Mutating a minibinder against Bursaphelenchus acireductone dioxygenase

The starting design is a 79-residue minibinder that lays a strand along the edge of a sheet in the target, acireductone dioxygenase from Bursaphelenchus. All structures and binding outcomes here are computed predictions, not assay results.

Target: MTAGTEMNKRLWPRRTDELWSKNPIKLKMVQAWYMEANPANSREECQLNPPEPVSLEKLKEIGALVDYLDPANREKELEPLALSRGYTYSDEIIVSKEKLPQYEEKVKNFFTEHLHTDDEIRYIIDGCGYFDIRDDNDRWIRIKSEPGDLITIPAGSYHRFSPDLKDYIQVKRLFQGVPVWTAHNRELPDTKEMPIRKQYTQRFSIKA

Starting binder: MEKISKKIEIDDDDGVVEVDGLKVYLRKSKSGYEYLYALEIENDFVSVTLWGSADDLEKNFEKYFELAKKAMKQSPNRI

This is the structural model for those sequences.
């Protein structure tokens, strides 16, 4: 994608103009789908046969947002966007065999279904990965993330992550002030009783 | 833990101080918002950015620096 100063060379509308879902150029590729319940390899797309695509509007109904910010304009546009949403802390992580110690253990942990007490806000700098989130009927939706995508997974939602087959993704992470690192695994009996889980299920009408 | 706030002056991206092997500096926001600053804490592999007013970042520097150090250690545990 070209990030020239000429307006005619911008292929994507700015986020503040209209809803993301109304930009057909960005949305030619299916970005989210219901996935196999028990995938043989988490790094594959894991689409059902036949495929069951999921709209960005459906994701928004469960609190998940998928935005796009042109990588060429990242430095000038990400800061205002993050601050308008209350995110005053950022850092980066590279998920790769070369940069992440104990890579396979870490990736296995990322793929263990869990929730956090804060929103998970991730801007994709490079590479590709999958953010999976449970919908209101406890089905897995898989979101494909690519450079320029800004993914929001809401606090209290059950989710997980996997890199794709290239085993590489570079992500900028945004937090509201104090970063939160703790995962609360769904399998643990106390997780469903956490206040943040109850707040999430009430807000988005989630039955579990 | 040593008080470091007196070693950091808040100005326009001038001055980089090395603390515990990390580069520390304060810069104005690149978005053009007046009075908004970024405290950058980084090495060759990782960076942490905290946004706030210059007064907040300077006054609370020790707290933010320790937060960044803890985050760098715990960073690999969450995507």
């Amino acid at each position: 994608m070209t990030a020239g100063t000429e307006m005619n060379k911008r292929l994507w509308p700015r986020r503040t103009d209209e809803l993301w879902s109304k930009n057909p150029i960005k949305l030619k590729m299916v970005q989210a789908w219901y996935m196999e319940a028990n995938p043989a390899n988490s790094r594959e797309e894991c689409q059902l046969n036949p495929p069951e695509p999921v709209s960005l509007e459906k994701l928004k109904e469960i609190g998940a947002l998928v935005d796009y910010l042109d990588p060429a304009n990242r430095e000038k546009e990400l800061e205002p966007l993050a601050l308008s949403r209350g995110y005053t802390y950022s850092d980066e992580i590279i998920v790769s065999k070369e940069k992440l110690p104990q890579y396979e253990e870490k990736v296995k942990n990322f793929f263990t279904e869990h929730l956090h007490t804060d929103d998970e806000i991730r801007y994709i700098i490079d590479g590709c990965g999958y953010f999976d989130i449970r919908d209101d009927n406890d089905r897995w939706i898989r979101i494909k993330s690519e450079p320029g995508d800004l993914i929001t997974i809401p606090a209290g939602s059950y989710h997980r992550f996997s890199p794709d087959l290239k085993d590489y993704i570079q992500v900028k992470r945004l937090f509201q002030g104090v970063p939160v690192w703790t995962a609360h695994n769904r399998e643990l009996p106390d997780t469903k009783e956490m206040p943040i889980r109850k707040q999430y299920t009430q807000r988005f009408s989630i039955k579990a | 833990m040593e008080k470091i706030s007196k070693k950091i002056e808040i100005d326009d991206d001038d001055g980089v101080v090395e603390v515990d092997g990390l580069k520390v500096y304060l810069r104005k926001s690149k978005s053009g918002y007046e009075y908004l600053y970024a405290l950058e804490i980084e090495n060759d592999f990782v960076s942490v950015t905290l946004w706030g007013s210059a007064d907040d970042l300077e006054k609370n520097f020790e707290k933010y620096f320790e937060l960044a150090k803890k985050a760098m250690k715990q960073s690999p545990n969450r995507i």

Binder T49 and W51 pair through their backbones with target S90 and T88, while binder V48 and L50 rest against target Y89. Nearby, binder R27 forms a salt bridge with target E79. At the binder's C-terminus, R78 reaches target H116, D118 and E120, and I79 sits among target F110, F131 and F161.

Round 1. Next to the starting design, the L50A+Q74R variant is predicted to bind far worse. Binder L50 and Q74 originally lie against target Y89 and W181, respectively, and the variant has no reliable pose. Losing leucine's nonpolar bulk could be responsible, but so could the added charge.

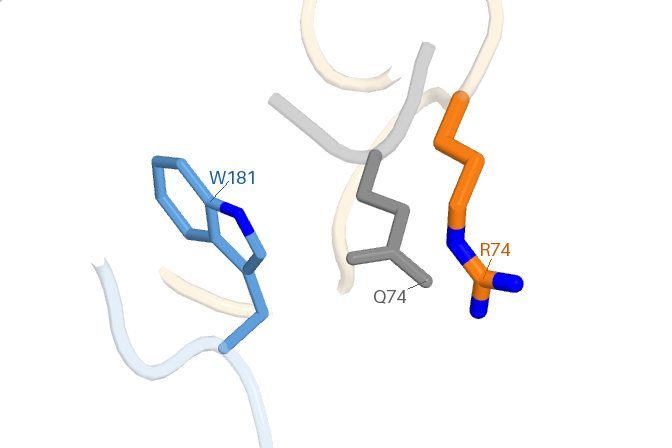
Q74R near target W181, with the old side chain gray, the new one orange and target residues blue. Only one of the repeated predictions is pictured each time, with dashes for its possible hydrogen bonds; only those that persist from model to model count as bonds in the text.

Round 2. With V48L+R78H, the binder is expected to bind less readily. Binder L48 still meets target Y89, but H78 loses arginine's salt bridges to target D118 and E120 and its hydrogen bond to H116. Histidine is shorter and mostly neutral, making it the likelier cause, though neither mutation is tried alone.

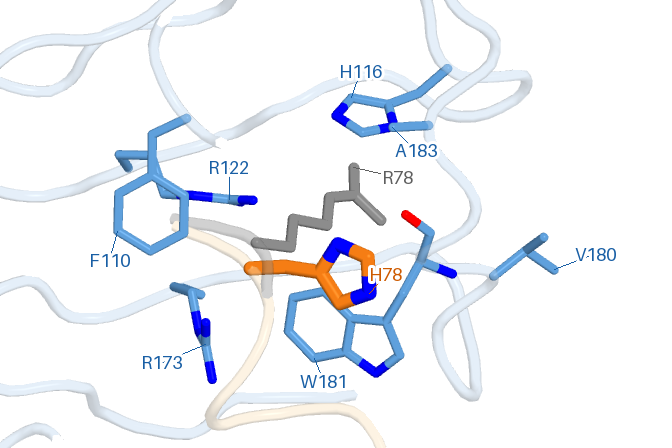
R78H with target H116, R122, R173, V180 and W181.

Round 3. For K30D+W51F, the predicted strength of binding persists, and the starting design remains the current lead. Binder F51 gives up the hydrogen bond to target E79 but keeps the strand pairing and most of the packing. Binder D30 retains its backbone bond to E79 despite their like charges.

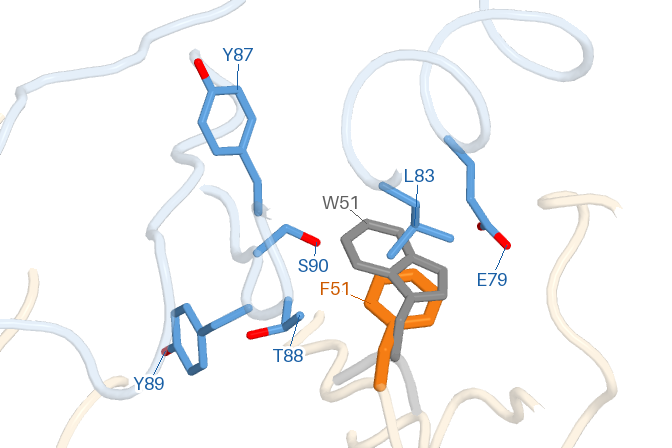
W51F with target E79, L83, T88 and S90.

Round 4. Against the current lead, R27T is predicted to bind worse. Threonine is short and uncharged, so the salt bridge to target E79 disappears, along with binder K30's backbone bond to that residue. This single mutation suggests that the arginine helps anchor the region.

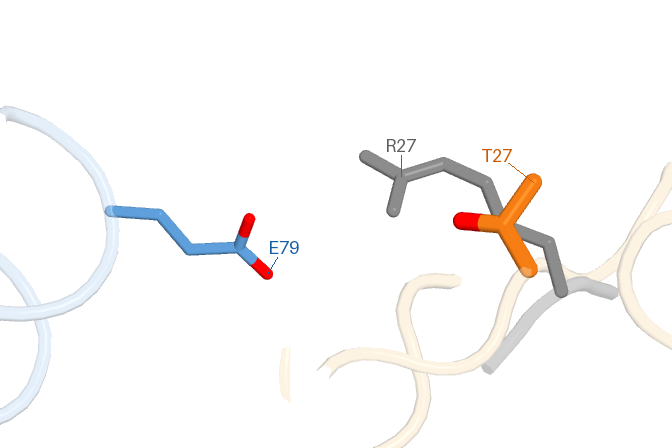
R27T with target E79.

Round 5. Carrying R27M+N77D, the binder is expected to bind much less readily. Binder D77 turns a hydrogen bond with target K106 into a salt bridge, but M27 leaves target E79 unpaired, and binder K30 and W51 lose their hydrogen bonds to it. That fits round 4, although N77D may contribute to the larger drop.

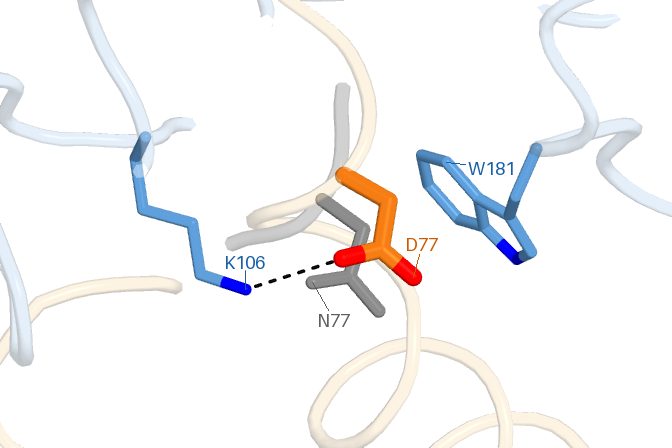
N77D with target K106 and W181.

Round 6. For Q74L+S75D, modelled binding strength holds about steady, and the pair is not kept. The pose shifts: binder residue 74 leaves target W181 for I93 and L100, while residue 75 loses its hydrogen bonds to target R173. The leucine's new nonpolar contacts may offset that loss.

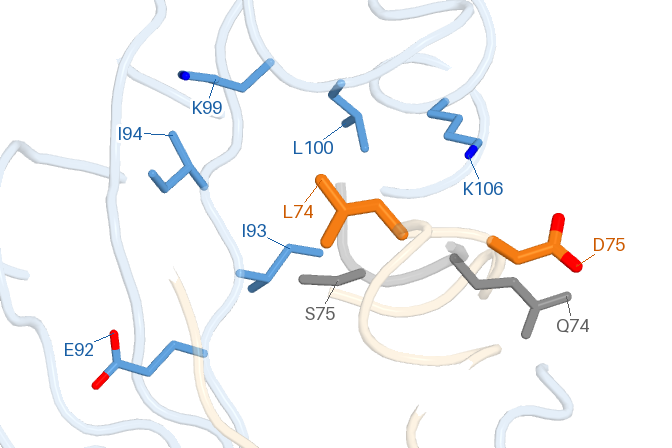
Q74L+S75D with target I93, L100 and K106, the old binder laid onto the new pose.

Round 7. Compared with the current lead, I79A is predicted to bind worse. Binder A79 keeps the backbone bond to target R122 and still touches F110 and F161, but no longer reaches F131. Binder N77 also loses its bond to target K106. A methyl group probably underfills this aromatic pocket.

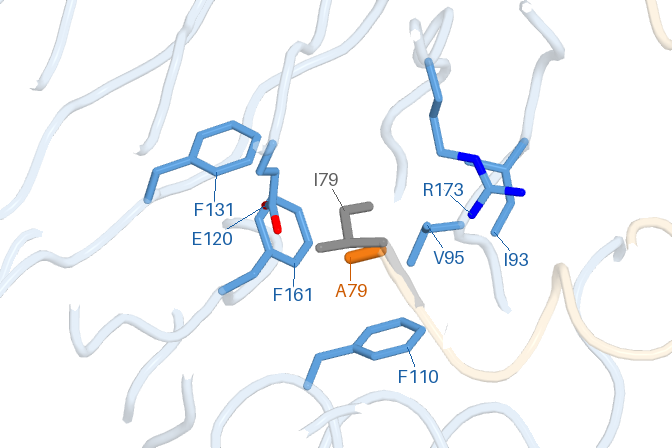
I79A with target F110, F131 and F161.

Round 8. With W51Y+G52V, the binder is expected to bind more readily, and this becomes the current lead. Like tryptophan, binder Y51 offers a ring to target L83 and a hydrogen bond to E79. Binder V52 makes no lasting contact, but valine suits strands better than glycine and may steady this one. Binder Y33 gains packing on target L83 and S84, and binder F45 pairs with target I94. Neither mutation can take the credit alone.

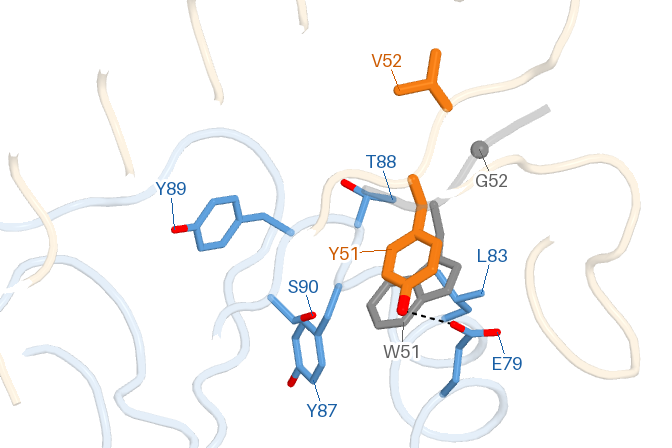
W51Y+G52V with target E79, L83 and T88.

Round 9. For S29Y+S75D, predicted binding strength shrinks sharply. Binder Y29 settles against target E79 and L83, while binder Y33 loses its hold on L83 and S84. Binder D75 drops the backbone bond to target R173. Since S75D is tolerated in round 6, crowding by the new tyrosine is plausible, but the different background and partner mutation leave this open.

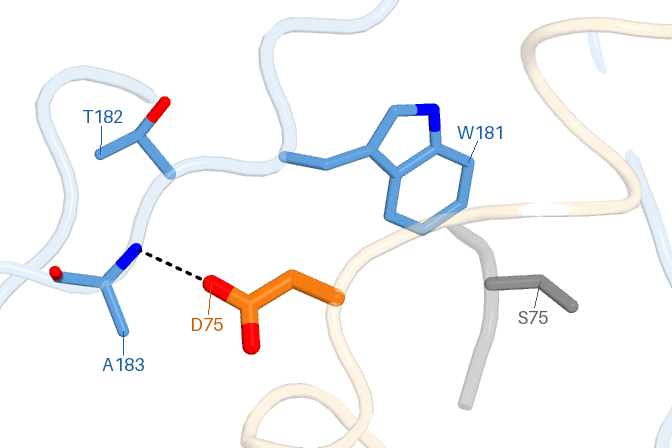
S75D with target W181, T182 and A183, the old binder laid onto the new pose.

Round 10. Next to the current lead, P76S is predicted to bind about equally well and is set aside. The proline only grazes target I93, L100, K106 and F110, whereas serine hydrogen-bonds to K106. An exposed hydrogen bond competes with water, which may explain why it adds little.

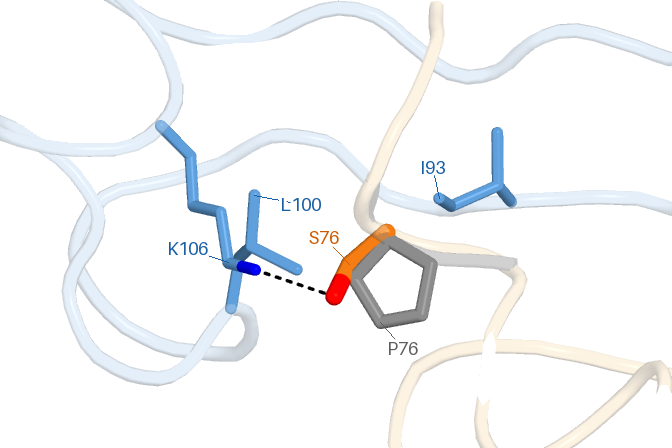
P76S with target I93, L100 and K106.

Round 11. Given S53E, the binder is expected to bind more readily, so the mutation joins the current lead. Neither residue makes a stable contact with the target. Elsewhere, binder L67 gains packing on target V178 and binder R78 on target F175, but the contacts do not show how the glutamate brings this about.

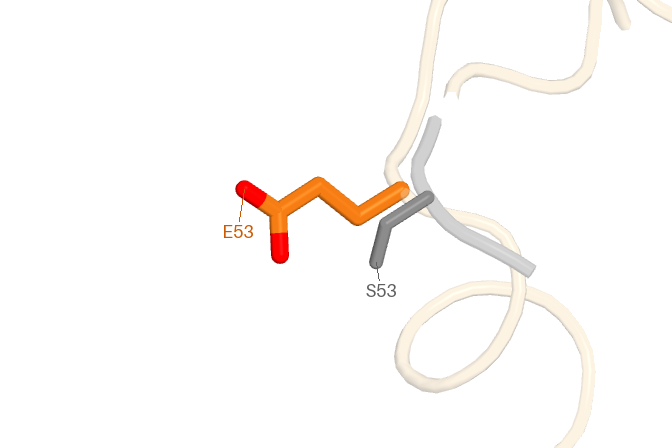
S53E, with no target residue close enough to draw.

Round 12. For F45V, computed binding strength is about unchanged, and the lead keeps F45. That binder phenylalanine covers target K99, L100 and P101 and pairs with the I94 backbone; valine retains only P101. New contacts, from binder V46 to target D91 and binder S75 to target R173, may compensate.

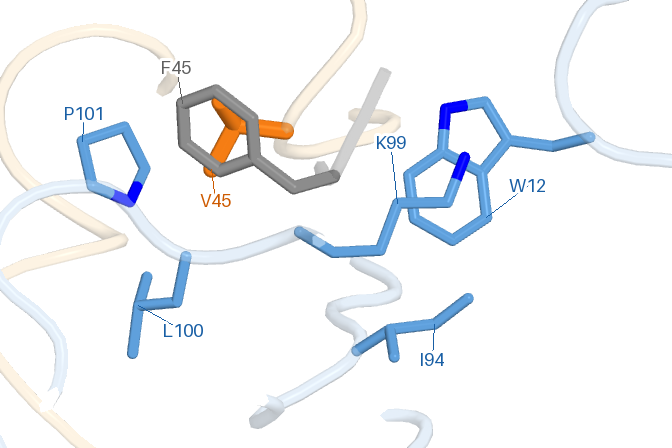
F45V with target I94, K99, L100 and P101.

Round 13. Beside the current lead, E18D+Y33H is predicted to bind worse. Binder residue 18 has no steady target contact either way. Binder H33 still lies against target P80, L83 and S84 but lacks tyrosine's hydrogen bond to the S84 backbone, and binder S31 slips off P80. The cause could lie with either mutation.

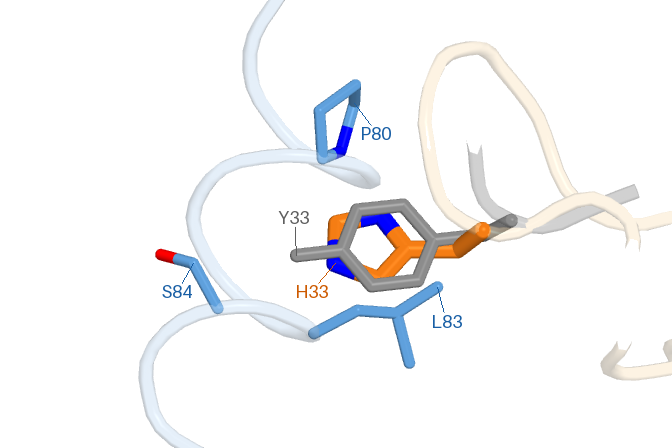
Y33H with target P80, L83 and S84.

Round 14. With Y33Q+E42A, the binder is expected to bind much as before, and the lead stays. Binder Q33 gives up all of tyrosine's target contacts, while binder residue 42 has no steady ones before or after. Losing the Y33 hydrogen bond therefore seems insufficient to explain round 13, unless E42A hides a cost here.

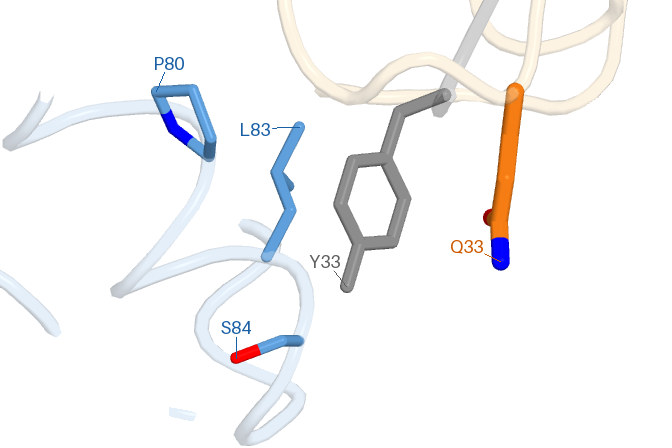
Y33Q with target P80, L83 and S84.

Round 15. For L22E+I79M, predicted binding strength grows, and both mutations enter the current lead. In the lead going in, binder I79 touches target F110 and F161; the longer, flexible methionine also reaches V95, F131 and V171, keeping the backbone bond to R122. Better pocket filling agrees with round 7, though binder E22, which stays off the interface, could help indirectly.

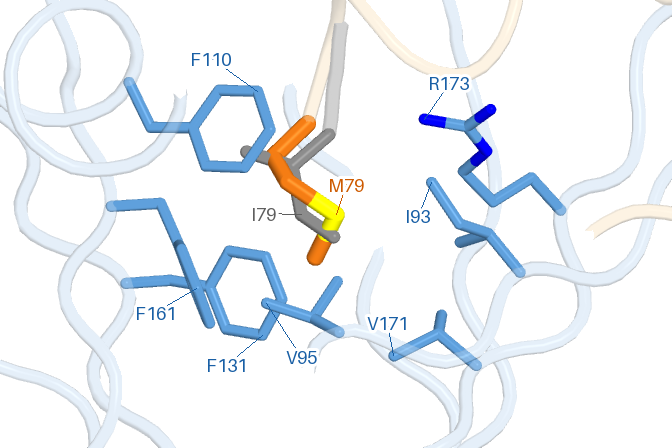
I79M with target V95, F110, F131, F161 and V171.

Round 16. Relative to the current lead, F45Y+S47T is predicted to bind equally well and is not adopted. Binder Y45 keeps the contacts with target I94, K99, L100 and P101, and binder T47 still pairs with target E92. The pairing uses backbone atoms, which probably explains why these conservative swaps are tolerated.

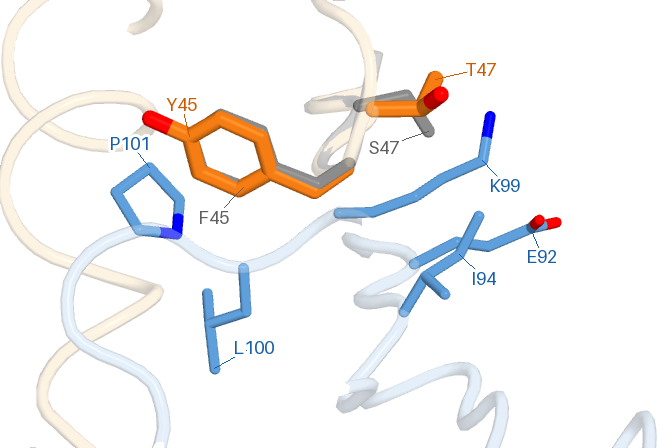
F45Y+S47T with target E92, I94, K99, L100 and P101.

The best design overall comes from round 15 and carries L22E+W51Y+G52V+S53E+I79M. It is predicted to bind far better than the start, with a confidently modelled interface.

Final binder: MEKISKKIEIDDDDGVVEVDGEKVYLRKSKSGYEYLYALEIENDFVSVTLYVEADDLEKNFEKYFELAKKAMKQSPNRM

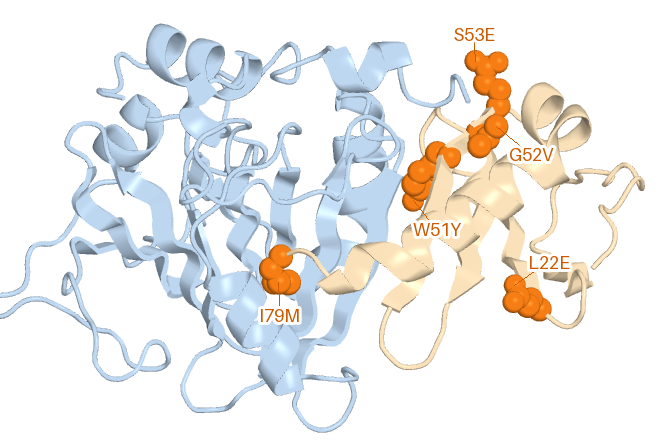
The final complex, with the target pale blue, the binder pale orange and the side chains that differ from the start as orange spheres.

The predictions favor a binder that extends the target's sheet, pairing binder positions 45, 47, 49 and 51 with target I94, E92, S90 and T88. Along that strand, they favor keeping nonpolar side chains at 48 and 50 against target Y89, and an aromatic at 51, with Y51 and V52 preferred as a pair. Binder E53 helps for reasons that remain unclear.

On either side, the predictions favor arginine at binder 27 for target E79, arginine at 78 for target H116 and E120, and a long hydrophobic residue such as methionine at 79 for the phenylalanine-lined pocket. Binder positions 45 and 76 look more forgiving. The clearest things to avoid are removing the charge at 27 and shrinking the side chain at 79. Alanine at 50, histidine at 78 and tyrosine at 29 are also suspect, though each appears only alongside another mutation.